The target is a SpoIIAA-like protein from Sphingomonadaceae.

Target sequence: MYTARFHHDHQLLDIAWHRLFTPAEVAAYTHDITARFLAEKFRPGYRLLIDMAGCGGPQPQETLAAFRDNMRLFPKASRIAIVATGAVQRRQVTRVMTQPYLRLFDHAAAARAWLTGAAD

Starting nanobody sequence: QLQLVESGGGLVQAGGSLRLSCTASGSTIAMGWFRQGPGKEREFVASISVSTGRTYYVDSVKGRFTISRDNAKNTLYLQMNSLKSEDTAVYYCAAIAEGIGGAEIHWGKGTRVTVSS

Here is the predicted structure of the unmutated complex.
């Protein structure tokens, strides 16, 4: 379904989605990640990567709406990078996610560089 | 305000068992236990996802401690078996719940566990 890695050096939470999700699965994923937040001792102000490039296609619109709604259940990140490799997928994300600290990338390497770069 | 009320602490001999409880006054997304020994920093013990029941443990308690939750009672448990003197600490309930600018971490007042040799 997904993989998550907590990188303590830069307070980077690195999440990759591996298939299409239902809204119920987005809720379950959110609850599981927040339990891991306690285990990993991450704090608000962390850096968040969500890589959707490996999902096999665009997420359904109701799934993206659930993702937007469940993001309020995450402790607040200081930067959010979303990786989406197609113009359709990027447009779908842009319609539901408008935070000024969120950026879209077409490759994970660029996203990680931005998330771990020096704050100015 | 979300309130977390711990109970079940006490004095126990090494090798003994205790069960800690924590009742939450409202909805939570995840709950867990932390502990702080004398002169030490607060450390993670265990956590649980409220919707899926997935659990996480610090290595030093794996196989000895079990975290669980009763959804109907909104109550978190920590079953502590094979207790050691190094488990002596104040144990704090923690919960993640929805806040205004994102999820927030809430803490109980703690319950003391003393393990005598």
């Amino acid at each position: 379904m997904y993989t998550a890695r907590f990188h303590h050096d830069h307070q980077l939470l690195d999440i990759a989605w591996h298939r299409l999700f239902t809204p119920a699965e987005v809720a379950a994923y959110t609850h599981d990640i927040t339990a891991r937040f306690l285990a990993e001792k991450f704090r608000p102000g962390y850096r968040l990567l969500i890589d959707m490039a490996g999902c096999g296609g665009p997420q359904p619109q109701e799934t993206l709406a659930a993702f937007r709604d469940n993001m309020r259940l995450f402790p607040k990140a200081s930067r959010i990078a979303i990786v989406a490799t197609g113009a359709v997928q990027r447009r779908q994300v842009t319609r539901v996610m408008t935070q000024p600290y969120l950026r879209l990338f077409d490759h994970a390497a660029a996203a990680r560089a931005w998330l771990t770069g020096a704050a100015d | 305000q979300l309130q977390l009320v711990e109970s079940g602490g006490g004095l126990v001999q090494a090798g003994g068992s205790l069960r800690l409880s924590c009742t939450a006054s409202g909805s939570t997304i995840a709950m867990g236990w932390f502990r702080q020994g004398p002169g030490k920093e607060r450390e993670f013990v265990a956590s649980i996802s409220v919707s899926t029941g997935r659990t996480y443990y610090v290595d030093s308690v794996k196989g000895r401690f079990t975290i669980s939750r009763d959804n109907a009672k909104n109550t978190l448990y920590l079953q502590m078996n094979s207790l050691k003197s190094e488990d002596t600490a104040v144990y704090y309930c923690a919960a993640i719940a929805e806040g205004i600018g994102g999820a927030e971490i809430h803490w109980g007042k703690g319950t003391r566990v003393t393990v005598s040799s």

All structures and effects on binding here are computed, not measured, and reflect how a structure prediction judges each interface.

## Variant 1: I105→L

With I105→L in the binder, the modelled interface improves. Both isoleucine and leucine only graze target L38, so moving the side chain's branch adds no obvious contact. Elsewhere, binder E98 loses its salt bridge to target R72, and binder A103 loses its backbone hydrogen bonds to target R72 and F74. The contacts do not explain the gain, but this variant becomes the current lead.

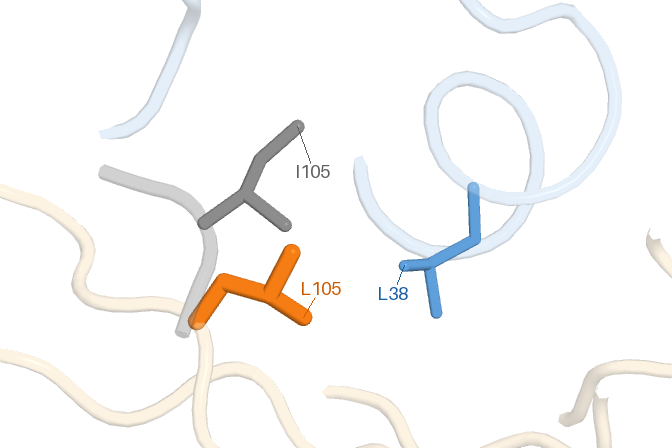
I105→L beside target L38, with the old side chain gray, the new one orange and target residues blue. These views use one predicted model apiece and draw its polar contacts as dashes; the text follows the consensus of the predictions, so the two can differ.

## Variant 2: A30→V

A30→V is strongly disfavored by the calculation. In the current lead, the alanine's methyl group rests against T34 and A35 on a target helix. With valine, the binder cannot be placed reliably. A branched side chain may be hard to accommodate while the surrounding binder residues stay as they are. The edit is not kept.

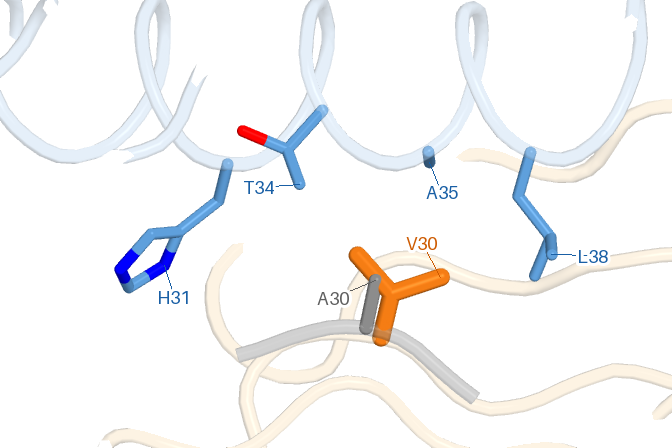
A30→V with target H31, T34, A35 and L38.

## Variant 3: I96→L + I100→G + G102→Y

Predicted binding is essentially unchanged by I96→L + I100→G + G102→Y. Leucine at 96 keeps isoleucine's contact with target L38 but not with T34, and glycine at 100 gives up a faint touch on target R72. Tyrosine at 102 reaches target K76, where glycine only skimmed R72 and L73.

Binder R54 gains a salt bridge to target D32 and binder A103 recovers its backbone hydrogen bonds, while binder A30 leaves target T34 and binder S49 leaves target D32. Gains and losses may cancel, and the current lead stands.

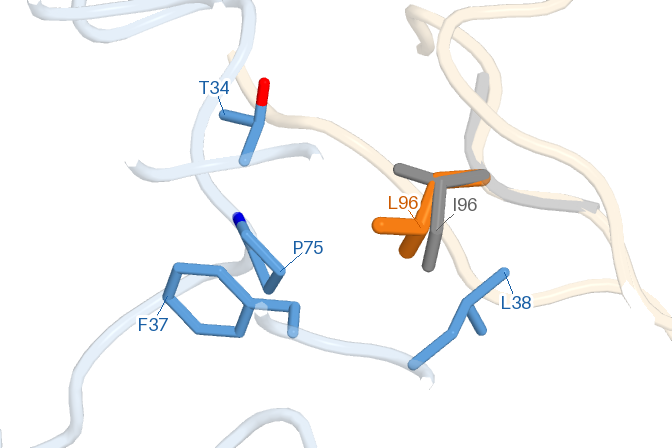
I96→L with target T34, F37, L38 and P75, the old binder overlaid on the new pose.

## Variant 4: T52→S

T52→S comes out far behind in the prediction. Threonine lies against target A28 and D32 and hydrogen-bonds to D32. Serine keeps the hydroxyl and the bond, but lacks the methyl group and loses the packing. Binder R54 also slips off target D32, although binder Y56 picks up target A39. The hydrogen bond alone seems insufficient here, and threonine stays.

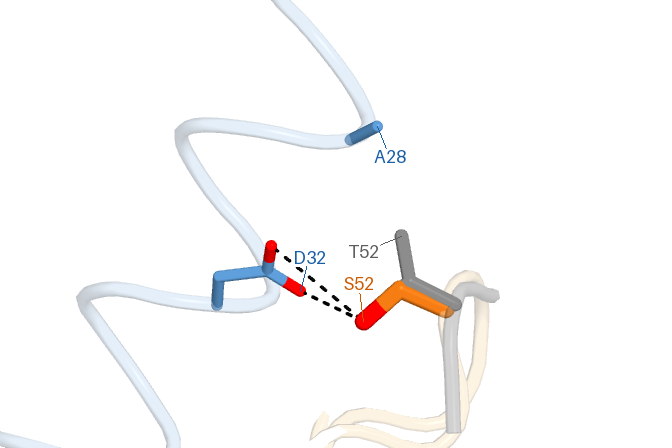
T52→S with target A28 and D32.

## Variant 5: I48→E + R54→A + G102→Q

The modelled interface deteriorates sharply with I48→E + R54→A + G102→Q. Position 48 only brushes target A35 before and after, and glutamine at 102 makes glancing contact with target R72 and F74. Alanine at 54 loses most of arginine's contact with target D32.

Removing a positive charge and adding a negative one plausibly suits this acidic neighborhood poorly, though no edit can be blamed alone. Binder A103 gains a backbone bond to target R72 and packing against F74, yet the current lead is retained.

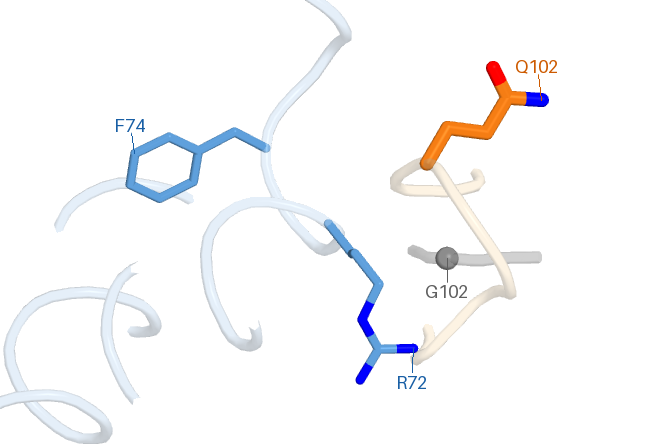
G102→Q with target R72 and F74.

## Variant 6: I29→K

I29→K greatly reduces predicted binding. The isoleucine nestles among target H31, T34 and L73, bridging two helical stretches of the site. The lysine variant has no dependable placement, so its contacts cannot be read. A flexible, charged side chain is probably a poor substitute for a compact hydrophobic one beside target L73. Isoleucine is kept.

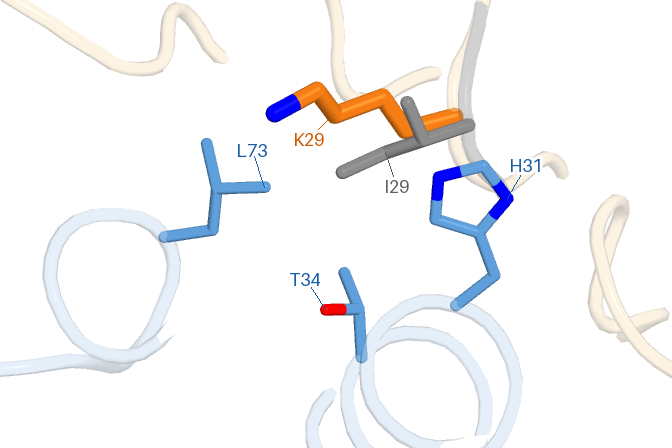
I29→K overlaid on the earlier pose, with target H31, T34 and L73.

## Variant 7: G32→L

The calculation heavily disfavors G32→L. Binder G32 lies just within reach of target L38, but leucine finds no stable partner and the binder shifts. Binder I29 leaves target H31 and T34, binder A30 leaves target T34, and binder Y56 now meets target H31. There may be too little room for a large side chain at this position, and the glycine remains.

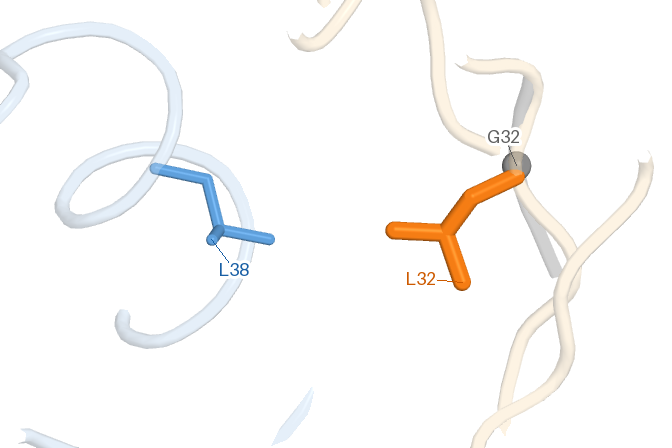
G32→L with target L38, the old binder overlaid on the new pose.

## Variant 8: A30→V + I96→L + G102→Y

A30→V + I96→L + G102→Y comes out ahead in the prediction. Position 30 moves its contacts along the target helix, from T34 and A35 to A35 and L38. Position 96 trades target T34 and L38 for the nonpolar ring of P75, and tyrosine at 102 again lies against target K76. Binder F44, S49 and Y56 gain packing with target K41, A35 and A39, respectively. Meanwhile, binder I29 releases target H31 and T34, and binder S47 loses its hydrogen bond to the target A35 backbone.

The same valine is strongly disfavored alone in variant 2, so its effect depends on its company. One possibility is that the new arrangement at 96 leaves it room near target L38. All three edits enter the current lead.

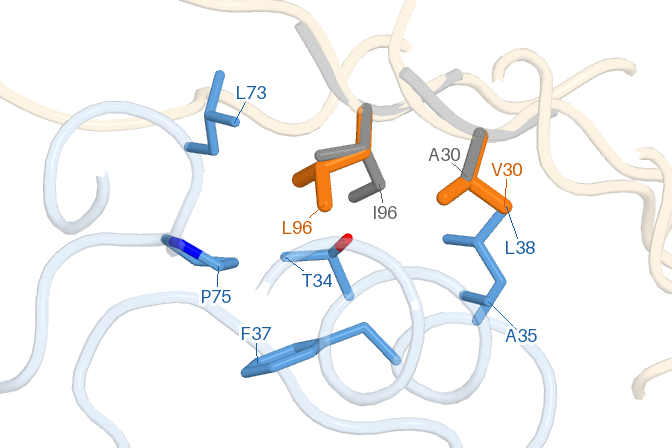
A30→V and I96→L with target T34, A35, F37, L38, L73 and P75, the old binder overlaid on the new pose.

## Variant 9: S49→H + I100→G

Predicted binding is improved by S49→H + I100→G. Serine at 49 packs only against target A35, whereas histidine also reaches H31 and hydrogen-bonds to T34. Its ring offers both a flat surface and polar nitrogens, which suits this partly polar helix face. Binder T52 gains contact with target H31 as binder S51 loses its packing and hydrogen bond there, and binder S47 leaves target L38.

Position 100 has no lasting target contact before or after. Histidine is thus the likelier contributor, although the glycine could act through loop shape. Both edits are carried forward in the current lead.

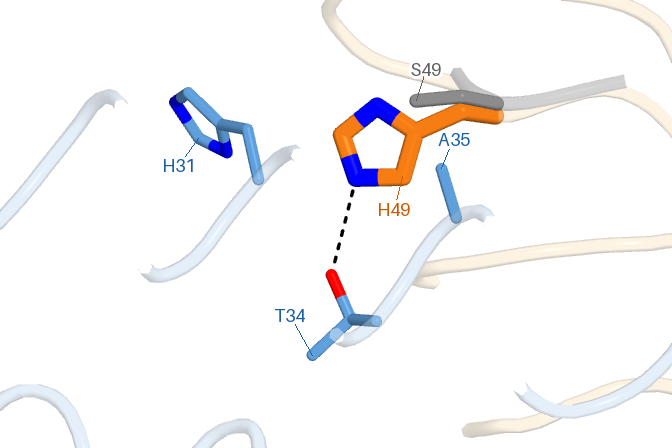
S49→H with target H31, T34 and A35.

## Variant 10: V30→P + Y56→R

With V30→P + Y56→R, the modelled interface deteriorates severely. In the current lead, binder V30 contacts target L38, and binder Y56 lies across target A35, R36 and A39. The variant yields no trustworthy complex. Proline may distort the backbone, while arginine replaces an aromatic surface with a positive charge near target R36. Either could be responsible, and neither is kept.

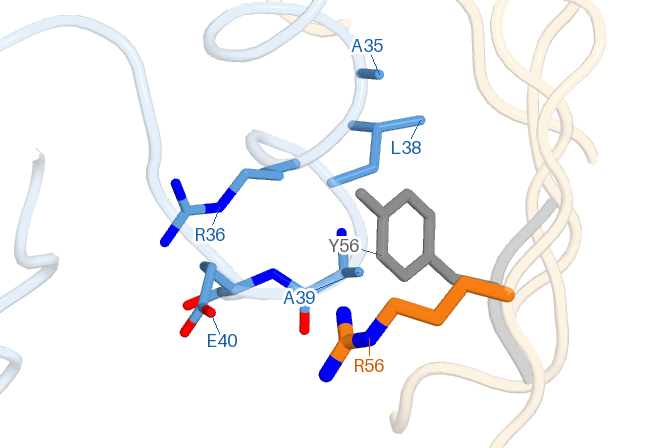
Y56→R overlaid on the earlier pose, with target A35, R36, L38, A39 and E40.

## Variant 11: Y56→V + L96→V + L105→I

Y56→V + L96→V + L105→I falls far behind the current lead in the prediction. Before the edits, binder Y56 covers target A35, R36 and A39, binder L96 meets target F37 and P75, and binder L105 meets target P44. Afterward the binder's position is uncertain. All the replacements are hydrophobic, which suggests that reach and shape matter as well as nonpolar character. The set is discarded.

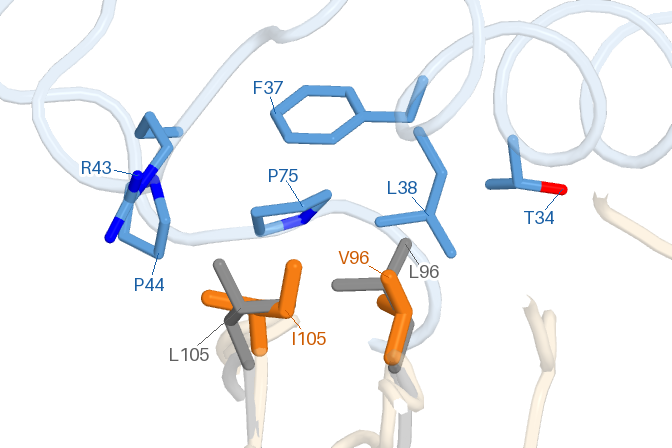
L105→I and L96→V overlaid on the earlier pose, with target T34, F37, L38, R43, P44 and P75.

## Variant 12: T52→S + L105→H

T52→S + L105→H reduces predicted binding. Threonine at 52 rests on target H31, but serine holds no consistent contact. Position 105 leaves target P44, and its histidine instead lies against target H31, T34 and A35, with a hydrogen bond to H31. These contacts belong to a different docking arrangement, so they are not simply additions to the existing interface. The current lead stays.

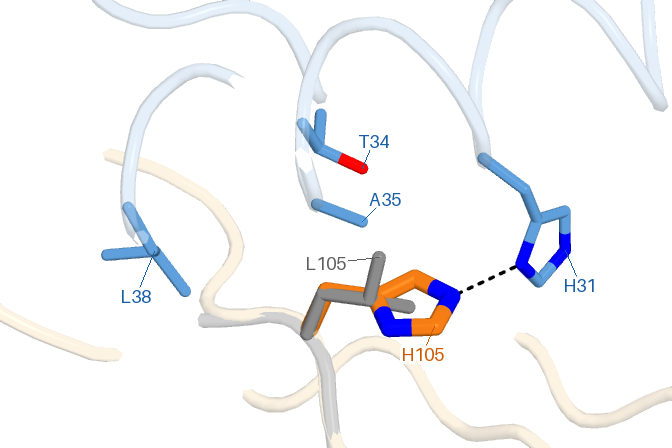
L105→H with target H31, T34, A35 and L38, the old binder overlaid on the new pose.

## Variant 13: Y102→W

Y102→W comes out about level in the prediction. Tryptophan keeps tyrosine's contact with target K76, spreads onto target M71, F74, P75, I80 and Y101, and hydrogen-bonds to that Y101. The contacts do not explain why this broader footprint brings no clear benefit. Either aromatic ring appears acceptable, and the current lead keeps tyrosine.

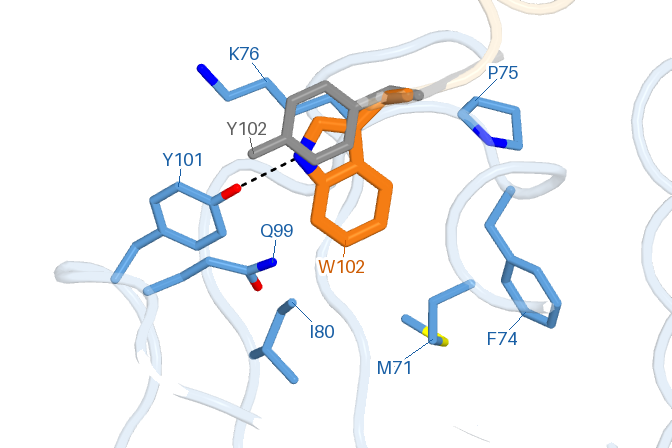
Y102→W with target M71, F74, P75, K76, I80, Q99 and Y101.

## Variant 14: H49→S + G101→S + Y102→G

H49→S + G101→S + Y102→G is strongly disfavored by the calculation. The edits remove the histidine that engages target H31, T34 and A35 and the tyrosine that meets target K76. They also add a side chain at binder G101, which lightly touches target M71 and R72. No reliable docking emerges. Losing rings on two parts of the site is a plausible cause, though the serine at 101 may contribute. None of the edits is retained.

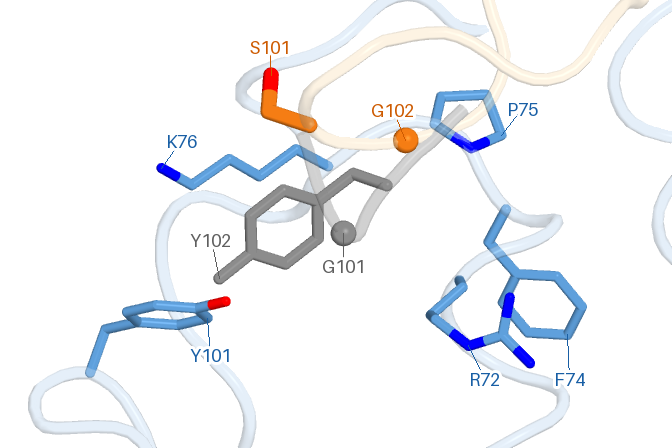
Y102→G and G101→S with target R72, F74, P75, K76 and Y101.

## Variant 15: A103→G

Predicted binding drops steeply with A103→G. In the current lead, the alanine forms backbone-to-backbone hydrogen bonds with target R72 and F74 and fits against L73, F74 and P75. Glycine could in principle make the same bonds, yet the variant cannot be positioned with confidence. The methyl group probably supplies packing and restrains the loop in a shape suited to pairing. Alanine stays.

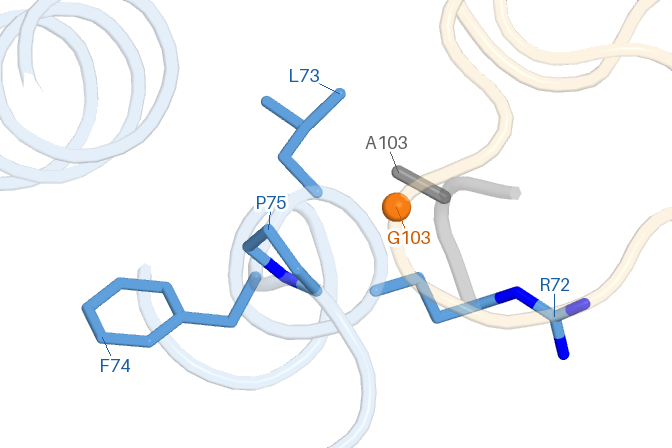
A103→G with target R72, L73, F74 and P75.

## Variant 16: I29→L + A94→F + L96→Y

The modelled interface deteriorates greatly with I29→L + A94→F + L96→Y. Beforehand, binder I29 contacts target L73, binder A94 grazes target L38, and binder L96 sits against target F37 and P75. The new complex is too uncertain to interpret. Aromatic rings at 94 and 96 may overcrowd the region, but their effect cannot be separated from the altered branching at 29. The current lead is unchanged.

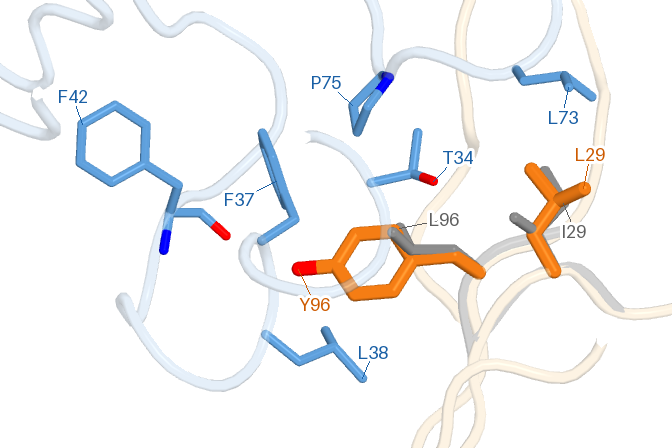
L96→Y and I29→L overlaid on the earlier pose, with target T34, F37, L38, F42, L73 and P75.

## Variant 17: Y102→G + A103→G

Y102→G + A103→G lands far behind in the prediction. The edits strip away the side chains that meet target L73 through K76, and no convincing placement remains. Binder positions 100 to 103 are now all glycine, which likely leaves the loop too flexible to pair with the target backbone. Since A103→G alone is strongly disfavored, the separate cost of losing tyrosine is unclear. Neither edit is kept.

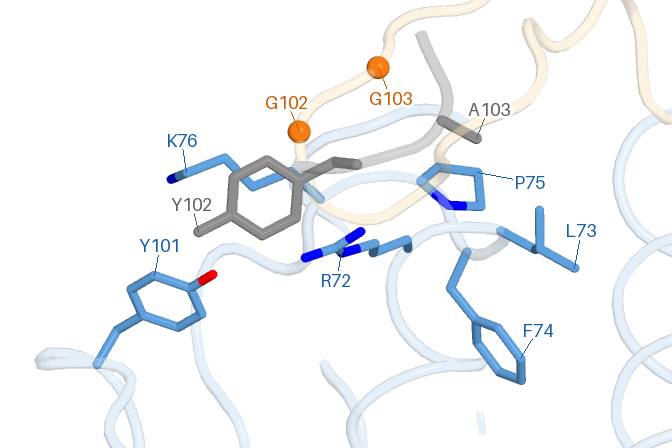
A103→G and Y102→G overlaid on the earlier pose, with target R72, L73, F74, P75, K76 and Y101.

## What the predictions favor

The best design is variant 9, which carries A30→V + S49→H + I96→L + I100→G + G102→Y + I105→L. It comes out far ahead of the starting nanobody in the prediction, with a confidently modelled interface.

Final sequence: QLQLVESGGGLVQAGGSLRLSCTASGSTIVMGWFRQGPGKEREFVASIHVSTGRTYYVDSVKGRFTISRDNAKNTLYLQMNSLKSEDTAVYYCAALAEGGGYAELHWGKGTRVTVSS

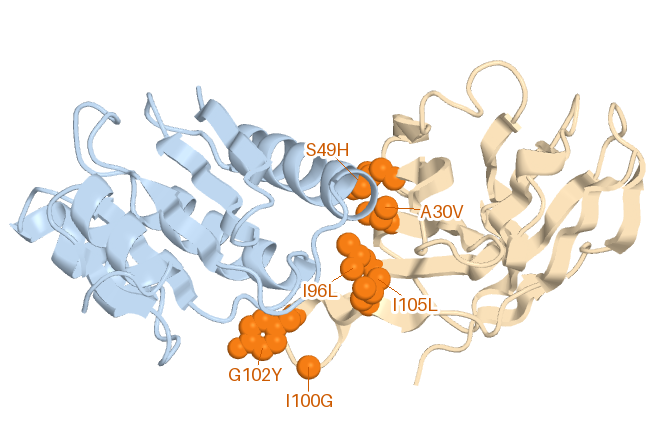
The final complex, with the target pale blue, the binder pale orange and side chains that differ from the start as orange spheres.

Along the target helix from H31 to A39, the predictions favor a mix of polar and nonpolar partners. At its polar end, binder H49 hydrogen-bonds to target T34, binder T52 rests on target H31, and binder R54 forms a salt bridge with target D32. Farther along, the binder's aromatic F44 and Y56 cover target A35, R36, L38, A39 and the adjoining K41. Binder V30 also meets target L38, but is favored only in designs that carry L96 and Y102 as well.

Across the rest of the site, the predictions favor medium-sized aliphatic residues: binder I29 against target L73, binder L96 against target F37 and P75, and binder L105 against target P44. Tyrosine or tryptophan at binder position 102 can cover target K76. Alanine at 103, whose backbone pairs with target R72 and F74, is strongly preferred to glycine.

Single edits argue against lysine at binder position 29, leucine at 32, serine at 52 and glycine at 103. Combined edits suggest, less certainly, avoiding a more negative surface near target D32, proline at 30, loss of the ring at 56, and aromatic bulk at 94 and 96. Overall, the calculation favors side chains that fit together across the target's helices and loops, and added contact alone does not ensure better predicted binding.